Client: The target is a putative pre-16S rRNA nuclease from Bacillota. What is its binding site like?

Target sequence: MRYLGLDLGTKTLGVSLSDRLGLIASTYKTIRFNENDYESALNQLEEIISEFKVEKIVLGLPKNMNNSLGFASERSMNFKKMIEEKYNIEVILQDERLSSVEANNIMIKNDTSRKKRKKSVDSLAANIILQSYLDKIKKE

Starting minibinder, 68 residues: NSPHTVARLEEVLADTQAALRELQAVVRAYEASGEYDPNDPNYILMMRLVRMYKRNVRMLRRMIREAQ

Predicted complex (target, then binder):
Amino acid sequence: MRYLGLDLGTKTLGVSLSDRLGLIASTYKTIRFNENDYESALNQLEEIISEFKVEKIVLGLPKNMNNSLGFASERSMNFKKMIEEKYNIEVILQDERLSSVEANNIMIKNDTSRKKRKKSVDSLAANIILQSYLDKIKKE
Amino acid sequence: NSPHTVARLEEVLADTQAALRELQAVVRAYEASGEYDPNDPNYILMMRLVRMYKRNVRMLRRMIREAQ
Repeated sequence: MRYLGLDLGTKTLGVSLSDRLGLIASTYKTIRFNENDYESALNQLEEIISEFKVEKIVLGLPKNMNNSLGFASERSMNFKKMIEEKYNIEVILQDERLSSVEANNIMIKNDTSRKKRKKSVDSLAANIILQSYLDKIKKE
Repeated sequence: NSPHTVARLEEVLADTQAALRELQAVVRAYEASGEYDPNDPNYILMMRLVRMYKRNVRMLRRMIREAQ
């Protein structure tokens, strides 16, 4: 079974994928879109879902520090509905407070490419979101 | 267990170890830089992922051992 992990921002969608045994998440790519253009983000998922025959999606549900739902949480819940309506794939909301973490560049001492550093960080949250879910279901 | 199951687990283990080595190299470079800040949110995320990969390596080794 192949799982897709998602971390939705206002301009980016971090994507992770599991191995074919559904054990280990790894970073895959960052989908970029115009601010708040979630339809574009949704449409760009089609080729990934088809290519890897994704059977289940794990979407981060960012909560405030007091465990309440906020603006970012509503964004994720609405995106879940959009995915389920378009692709008929089960979407699981994984409670993670990672989407509020601004993905600033990781500075490598001799790395002169800001784009390279930013690329290595962009899907870390999606990886952690998916791996946290995969670890949770293995405990059963 | 079949030899194909063990071979697939070994493939996943090798990929996980490679990803861990790459991430640890990035972490070490950051820690050695003049910009190191242990409270950097990206550093905290990287360290969380390092710990998760280390646990996964142990799990995969156990699964391979038990499948043999």

Consultant: The site combines a target helix carrying V121, L124, I128 and Q131 with two loops, one around L21 and I24, the other rich in lysine and arginine. The binder brings two helices to it. All structures and binding effects here are computed, not measured.

Client: Sort the first trial, L9W+A29D, into stronger binder, weaker binder or no change.

Consultant: A far weaker binder, by prediction. In the binder's first helix, L9 originally rests against target L21, and A29 against target I108. The variant cannot be placed reliably. Tryptophan's bulk or a charge beside isoleucine could be responsible.

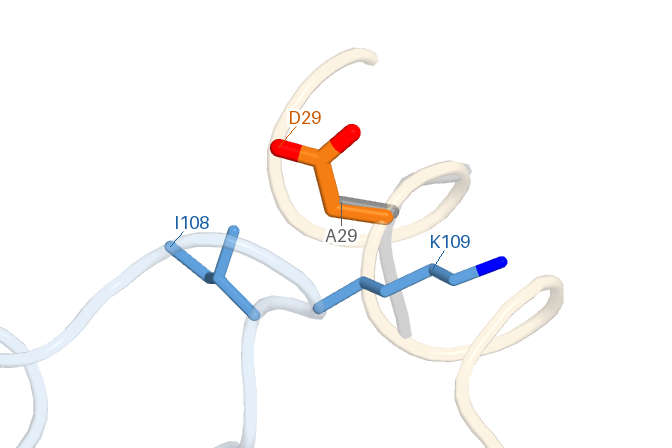
A29D laid onto the earlier pose near target I108 and K109, with the old side chain gray, the new orange and target residues blue. Dashes in these pictures mark polar contacts in a single prediction; a bond that most other predictions lack is treated as absent in the text.

Client: How does M52N+N56Q fare against the running best?

Consultant: It is predicted to fare worse. In the binder's second helix, M52 lies against target I128 and Q131, whereas asparagine only grazes I128. Binder Q56 still meets target I24 and Q131 but lacks N56's hydrogen bond to Q131. Either loss could matter.

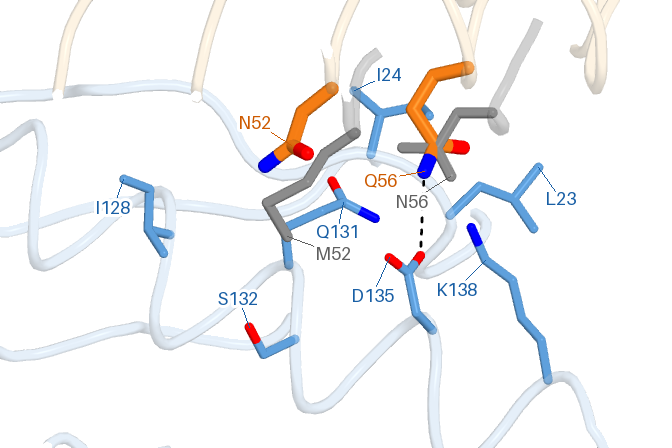
M52N+N56Q with target I24, I128 and Q131.

Client: Is H4Y+V26E likely to strengthen binding?

Consultant: Yes, likely, and both carry forward. Binder loop residue H4 has no lasting contact, while tyrosine reaches target L21. In the first helix, V26 skims target I108, and glutamate finds no steady partner. Covering leucine with an aromatic ring may help, but the pose also shifts, so neither replacement earns sole credit.

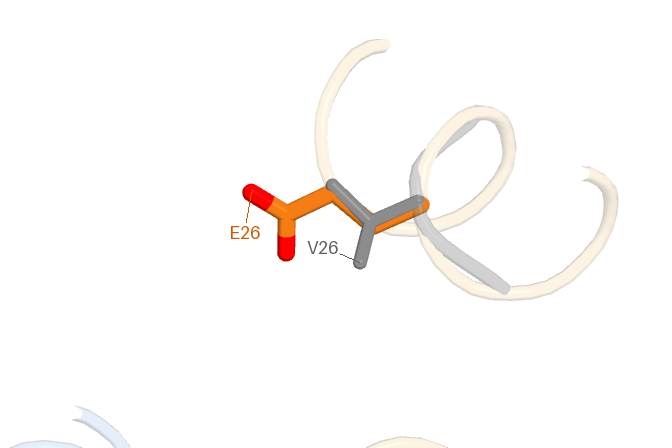
V26E, with the old binder laid onto the new pose and no target residue close enough to draw.

Client: Does the binder bind better with L9M+R55Y?

Consultant: No, the prediction is far worse. Binder position 9 only brushes target L21 either way. In the second helix, R55 forms a salt bridge with target D135, while tyrosine merely grazes target K139. Binder V12 also loses target L21. The broken charge pair is a plausible cause.

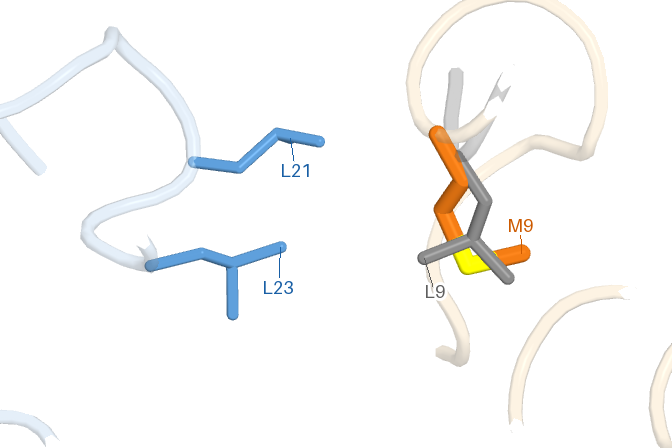
L9M with target L21 and L23.

Client: Evaluate R48M against the running best.

Consultant: It probably matches it, so R48 stays. Methionine keeps this second-helix position against target I128 and adds L98. Binder L49 gains target L124, but binder N42 and Y53 lose their packing against target R117 and I24, respectively. These changes may cancel.

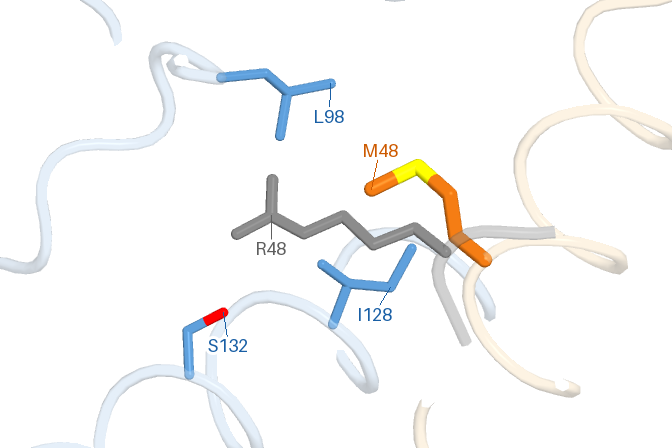
R48M with target L98, I128 and S132.

Client: Give me a call on L45Q+Y53N: keep, cut or indifferent?

Consultant: Cut; predicted binding worsens greatly, and no dependable pose emerges. In the second helix, L45 had covered target L124 and I128, while Y53 met target I24 and hydrogen-bonded to N127 and the A25 backbone. Polar amides probably cannot supply that hydrophobic surface.

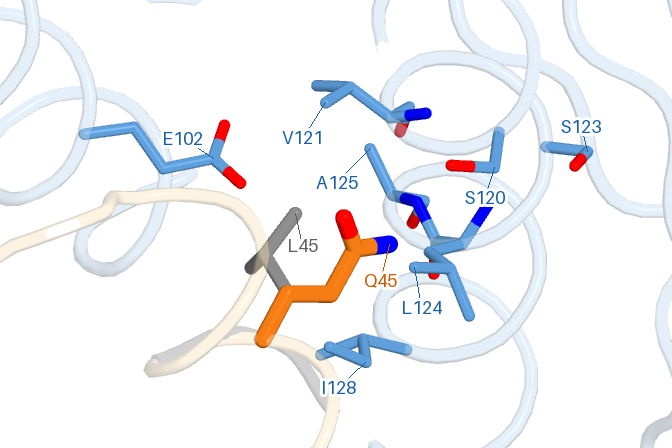
L45Q laid onto the earlier pose, near target V121, L124 and I128.

Client: Where does Y4M+L45K belong: stronger, weaker or unchanged?

Consultant: Far weaker, as modelled, again without a reliable placement. The binder gives up its ring against target L21 and puts a charge where leucine met target L124 and I128. Burying lysine is usually costly, though this trial cannot separate the two effects.

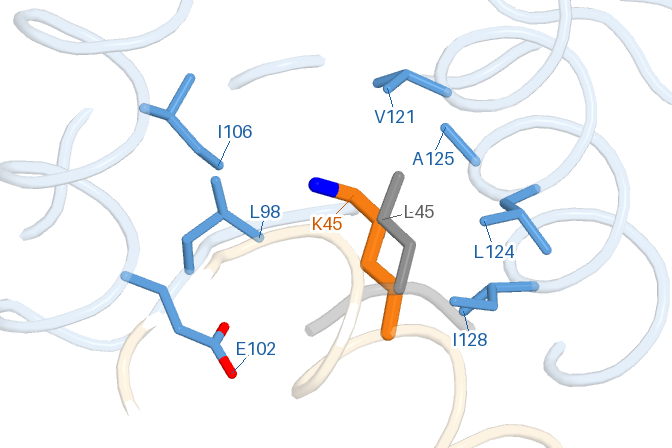
L45K with target V121, L124 and I128.

Client: How does R8E fare?

Consultant: Better, by prediction, and it joins the running best. Both side chains lie against target L21 from the first helix, and binder Y53 loses target I24, so the contacts don't explain the gain. A negative charge may be more welcome near target R20.

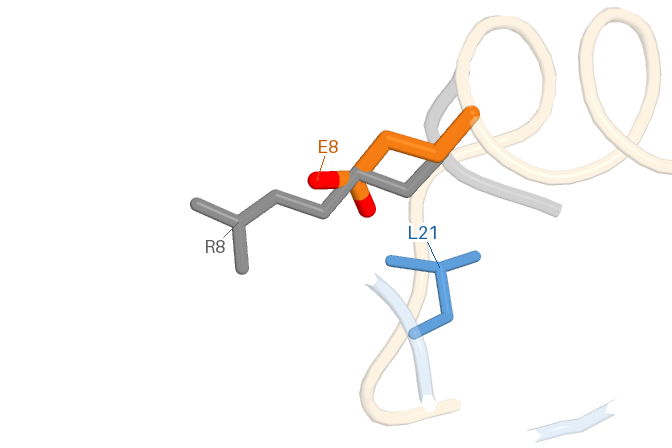
R8E beside target L21.

Client: Is N42E likely to strengthen binding?

Consultant: No, probably neutral, so N42 stays. Glutamate keeps this second-helix position against target R117 and V121 and adds a hydrogen bond to S120. That bond may only repay the cost of stripping water from the charge.

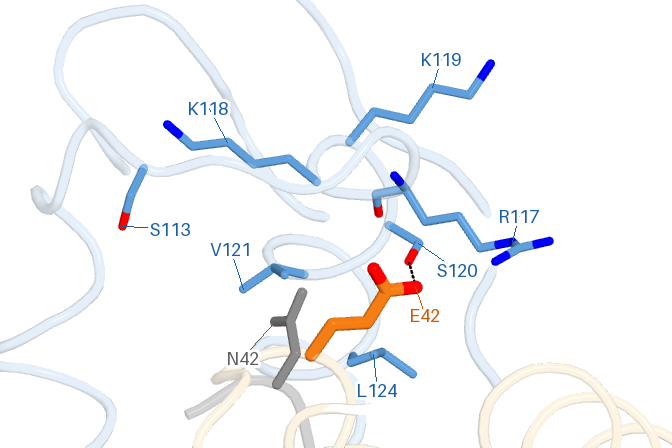
N42E with target R117, S120 and V121.

Client: Is binding better with R48Y?

Consultant: No, it is computed to be about the same, and R48 remains. Tyrosine retains target I128 and reaches A103 and I106. Binder Y53 gains packing against target N127 but loses its hydrogen bond to the A25 backbone. As with methionine, extra contact at binder position 48 brings no evident benefit.

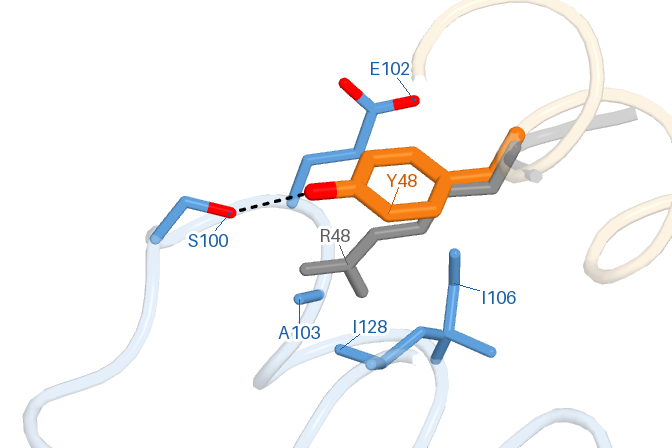
R48Y near target A103, I106 and I128, with the old binder laid onto the new pose.

Client: How does P41Y+L49I compare with the running best?

Consultant: It probably outperforms it, and both second-helix replacements carry forward. P41 has no stable contact, whereas tyrosine settles against target V121. I49 meets target L124, N127 and I128, as leucine did. Binder Y53 regains target I24 but loses its hydrogen bonds to A25 and N127, and binder V12 loses target I24. The new aromatic contact or isoleucine's branched shape may outweigh those losses.

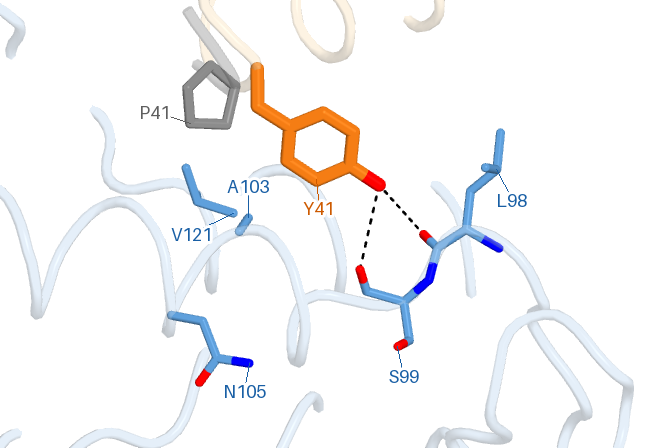
P41Y with target L98, A103 and V121.

Client: Keep, cut or indifferent on T16Y+Y30E?

Consultant: Cut; expected binding worsens. In the first helix, Y16 keeps threonine's contact with target I24 and hydrogen-bonds to the A25 backbone. E30 swaps ring packing against target R117 for a salt bridge. Binder Y53 gains hydrogen bonds to target T27 and N127. Target I24 regains binder V12 but loses binder Y53 and L60, so the polar gains may not repay the disturbed packing.

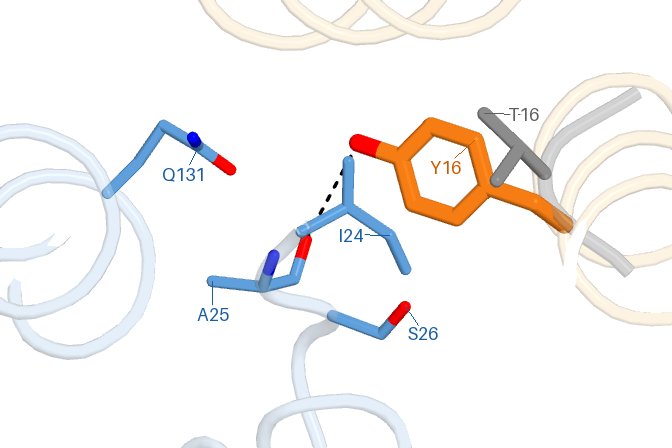
T16Y with target I24, A25 and S26.

Client: Sort T16Y+L45I: stronger, weaker or no change?

Consultant: Weaker, by prediction. Binder Y16 again bonds to the target A25 backbone, with the same rearrangement around I24. Binder I45 keeps target L124 but loses I128. Both trials containing T16Y decline, which casts suspicion on it, though neither isolates it.

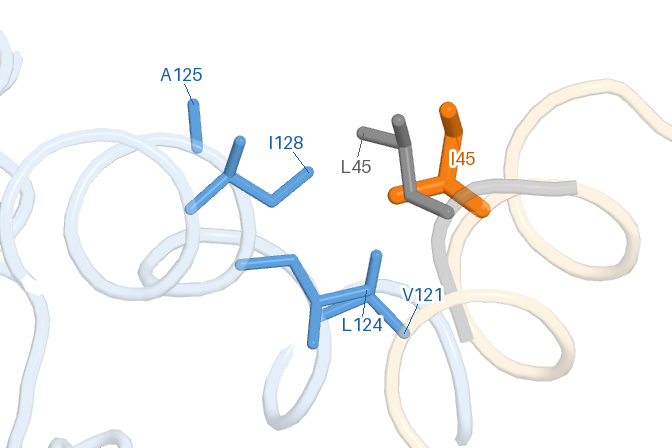
L45I with target V121, L124 and I128.

Client: Could you describe how L9M+N42T fares?

Consultant: About equally in the predictions, so neither is adopted. Binder M9 only skims target L21. T42 keeps target V121 but gives up asparagine's packing and hydrogen bond with R117. Since L9M is tolerated here, R55Y looks the likelier cause of the earlier large drop.

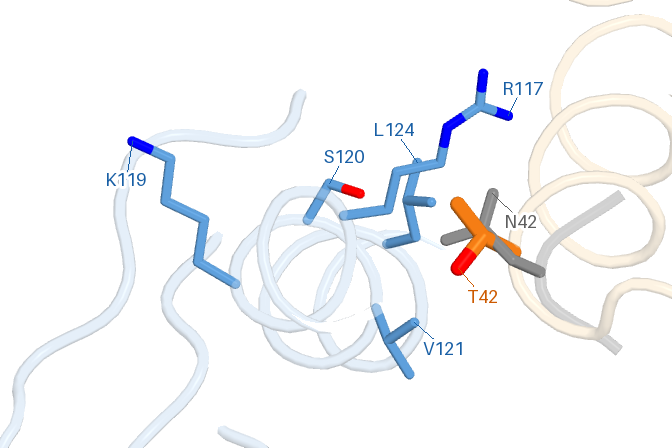
N42T with target R117 and V121.

Client: Is E26D likely to tighten binding?

Consultant: No, probably neutral, and E26 stays. In the running best it now forms a salt bridge with target K119, while the shorter aspartate pairs with K118. Binder L45 also picks up target V121. Neighboring lysines seem to accommodate either acid.

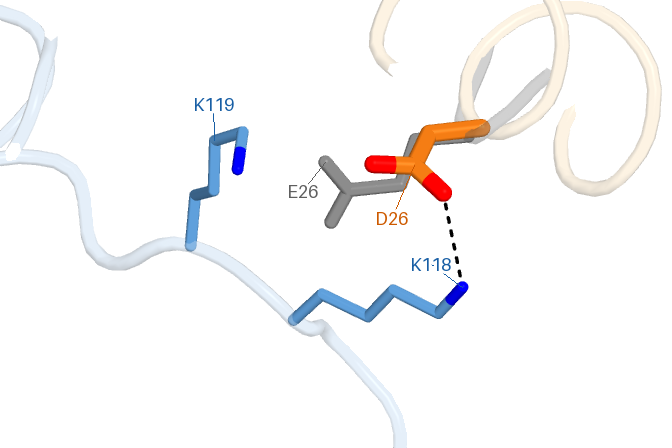
E26D with target K118 and K119.

Client: Does the binder hold the target better with L9G?

Consultant: No, it is predicted to do worse. Leucine's faint contacts with target L21 and L23 disappear, as does the salt bridge from binder E11 to target R20. Glycine may loosen the first helix, whereas leucine and methionine both favor helices.

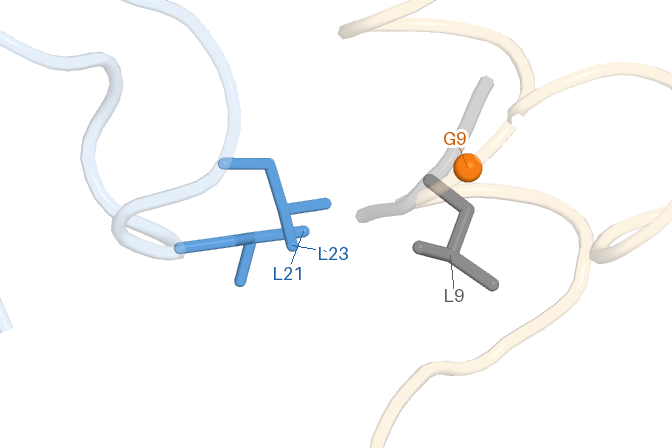
L9G with target L21 and L23.

Client: Evaluate D40W+N56S against the running best.

Consultant: It probably matches it, so neither carries forward. Binder loop residue D40 pairs with target R117, while tryptophan only brushes K109 and N110. Serine loses N56's hydrogen bond to target Q131 and scarcely reaches I24. Binder N42 trades packing against target R117 for L124, and binder Y53 bonds to the target A25 backbone, which may compensate.

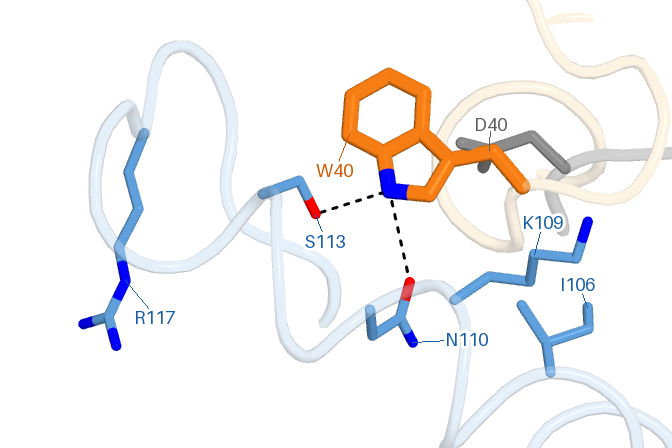
D40W with target K109, N110 and R117.

Client: Which design is best overall?

Consultant: The one carrying H4Y+R8E+V26E+P41Y+L49I. It is predicted to bind far better than the start, with a confidently modelled interface.

Final sequence: NSPYTVAELEEVLADTQAALRELQAEVRAYEASGEYDPNDYNYILMMRIVRMYKRNVRMLRRMIREAQ

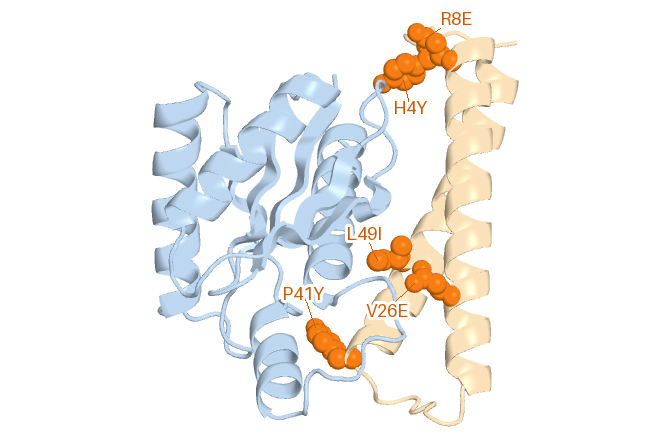
The final complex, with the target pale blue, the binder pale orange and side chains that differ from the start as orange spheres.

Client: What does this target want from a binder?

Consultant: The predictions favor a hydrophobic second-helix face, with binder L45, I49 and M52 covering the target patch around L124 and I128. Binder T16, Y53 and L60 gather around target I24. Binder tyrosines at 4 and 41 extend the interface to target L21 and V121, though each arrives with another replacement.

Around that core, the favored design has complementary charges: binder R55 faces target D135, while binder E11, E26, E35 and D40 meet the target's basic loop residues. Glutamate is also preferred over arginine at binder position 8. Positions 42 and 48 tolerate change without gain.

The predictions argue against glycine at binder position 9. With less certainty, because the replacements come in pairs, they also discourage polar side chains at 45 and 52, removing Y53 or R55, and a bulky ring at 16.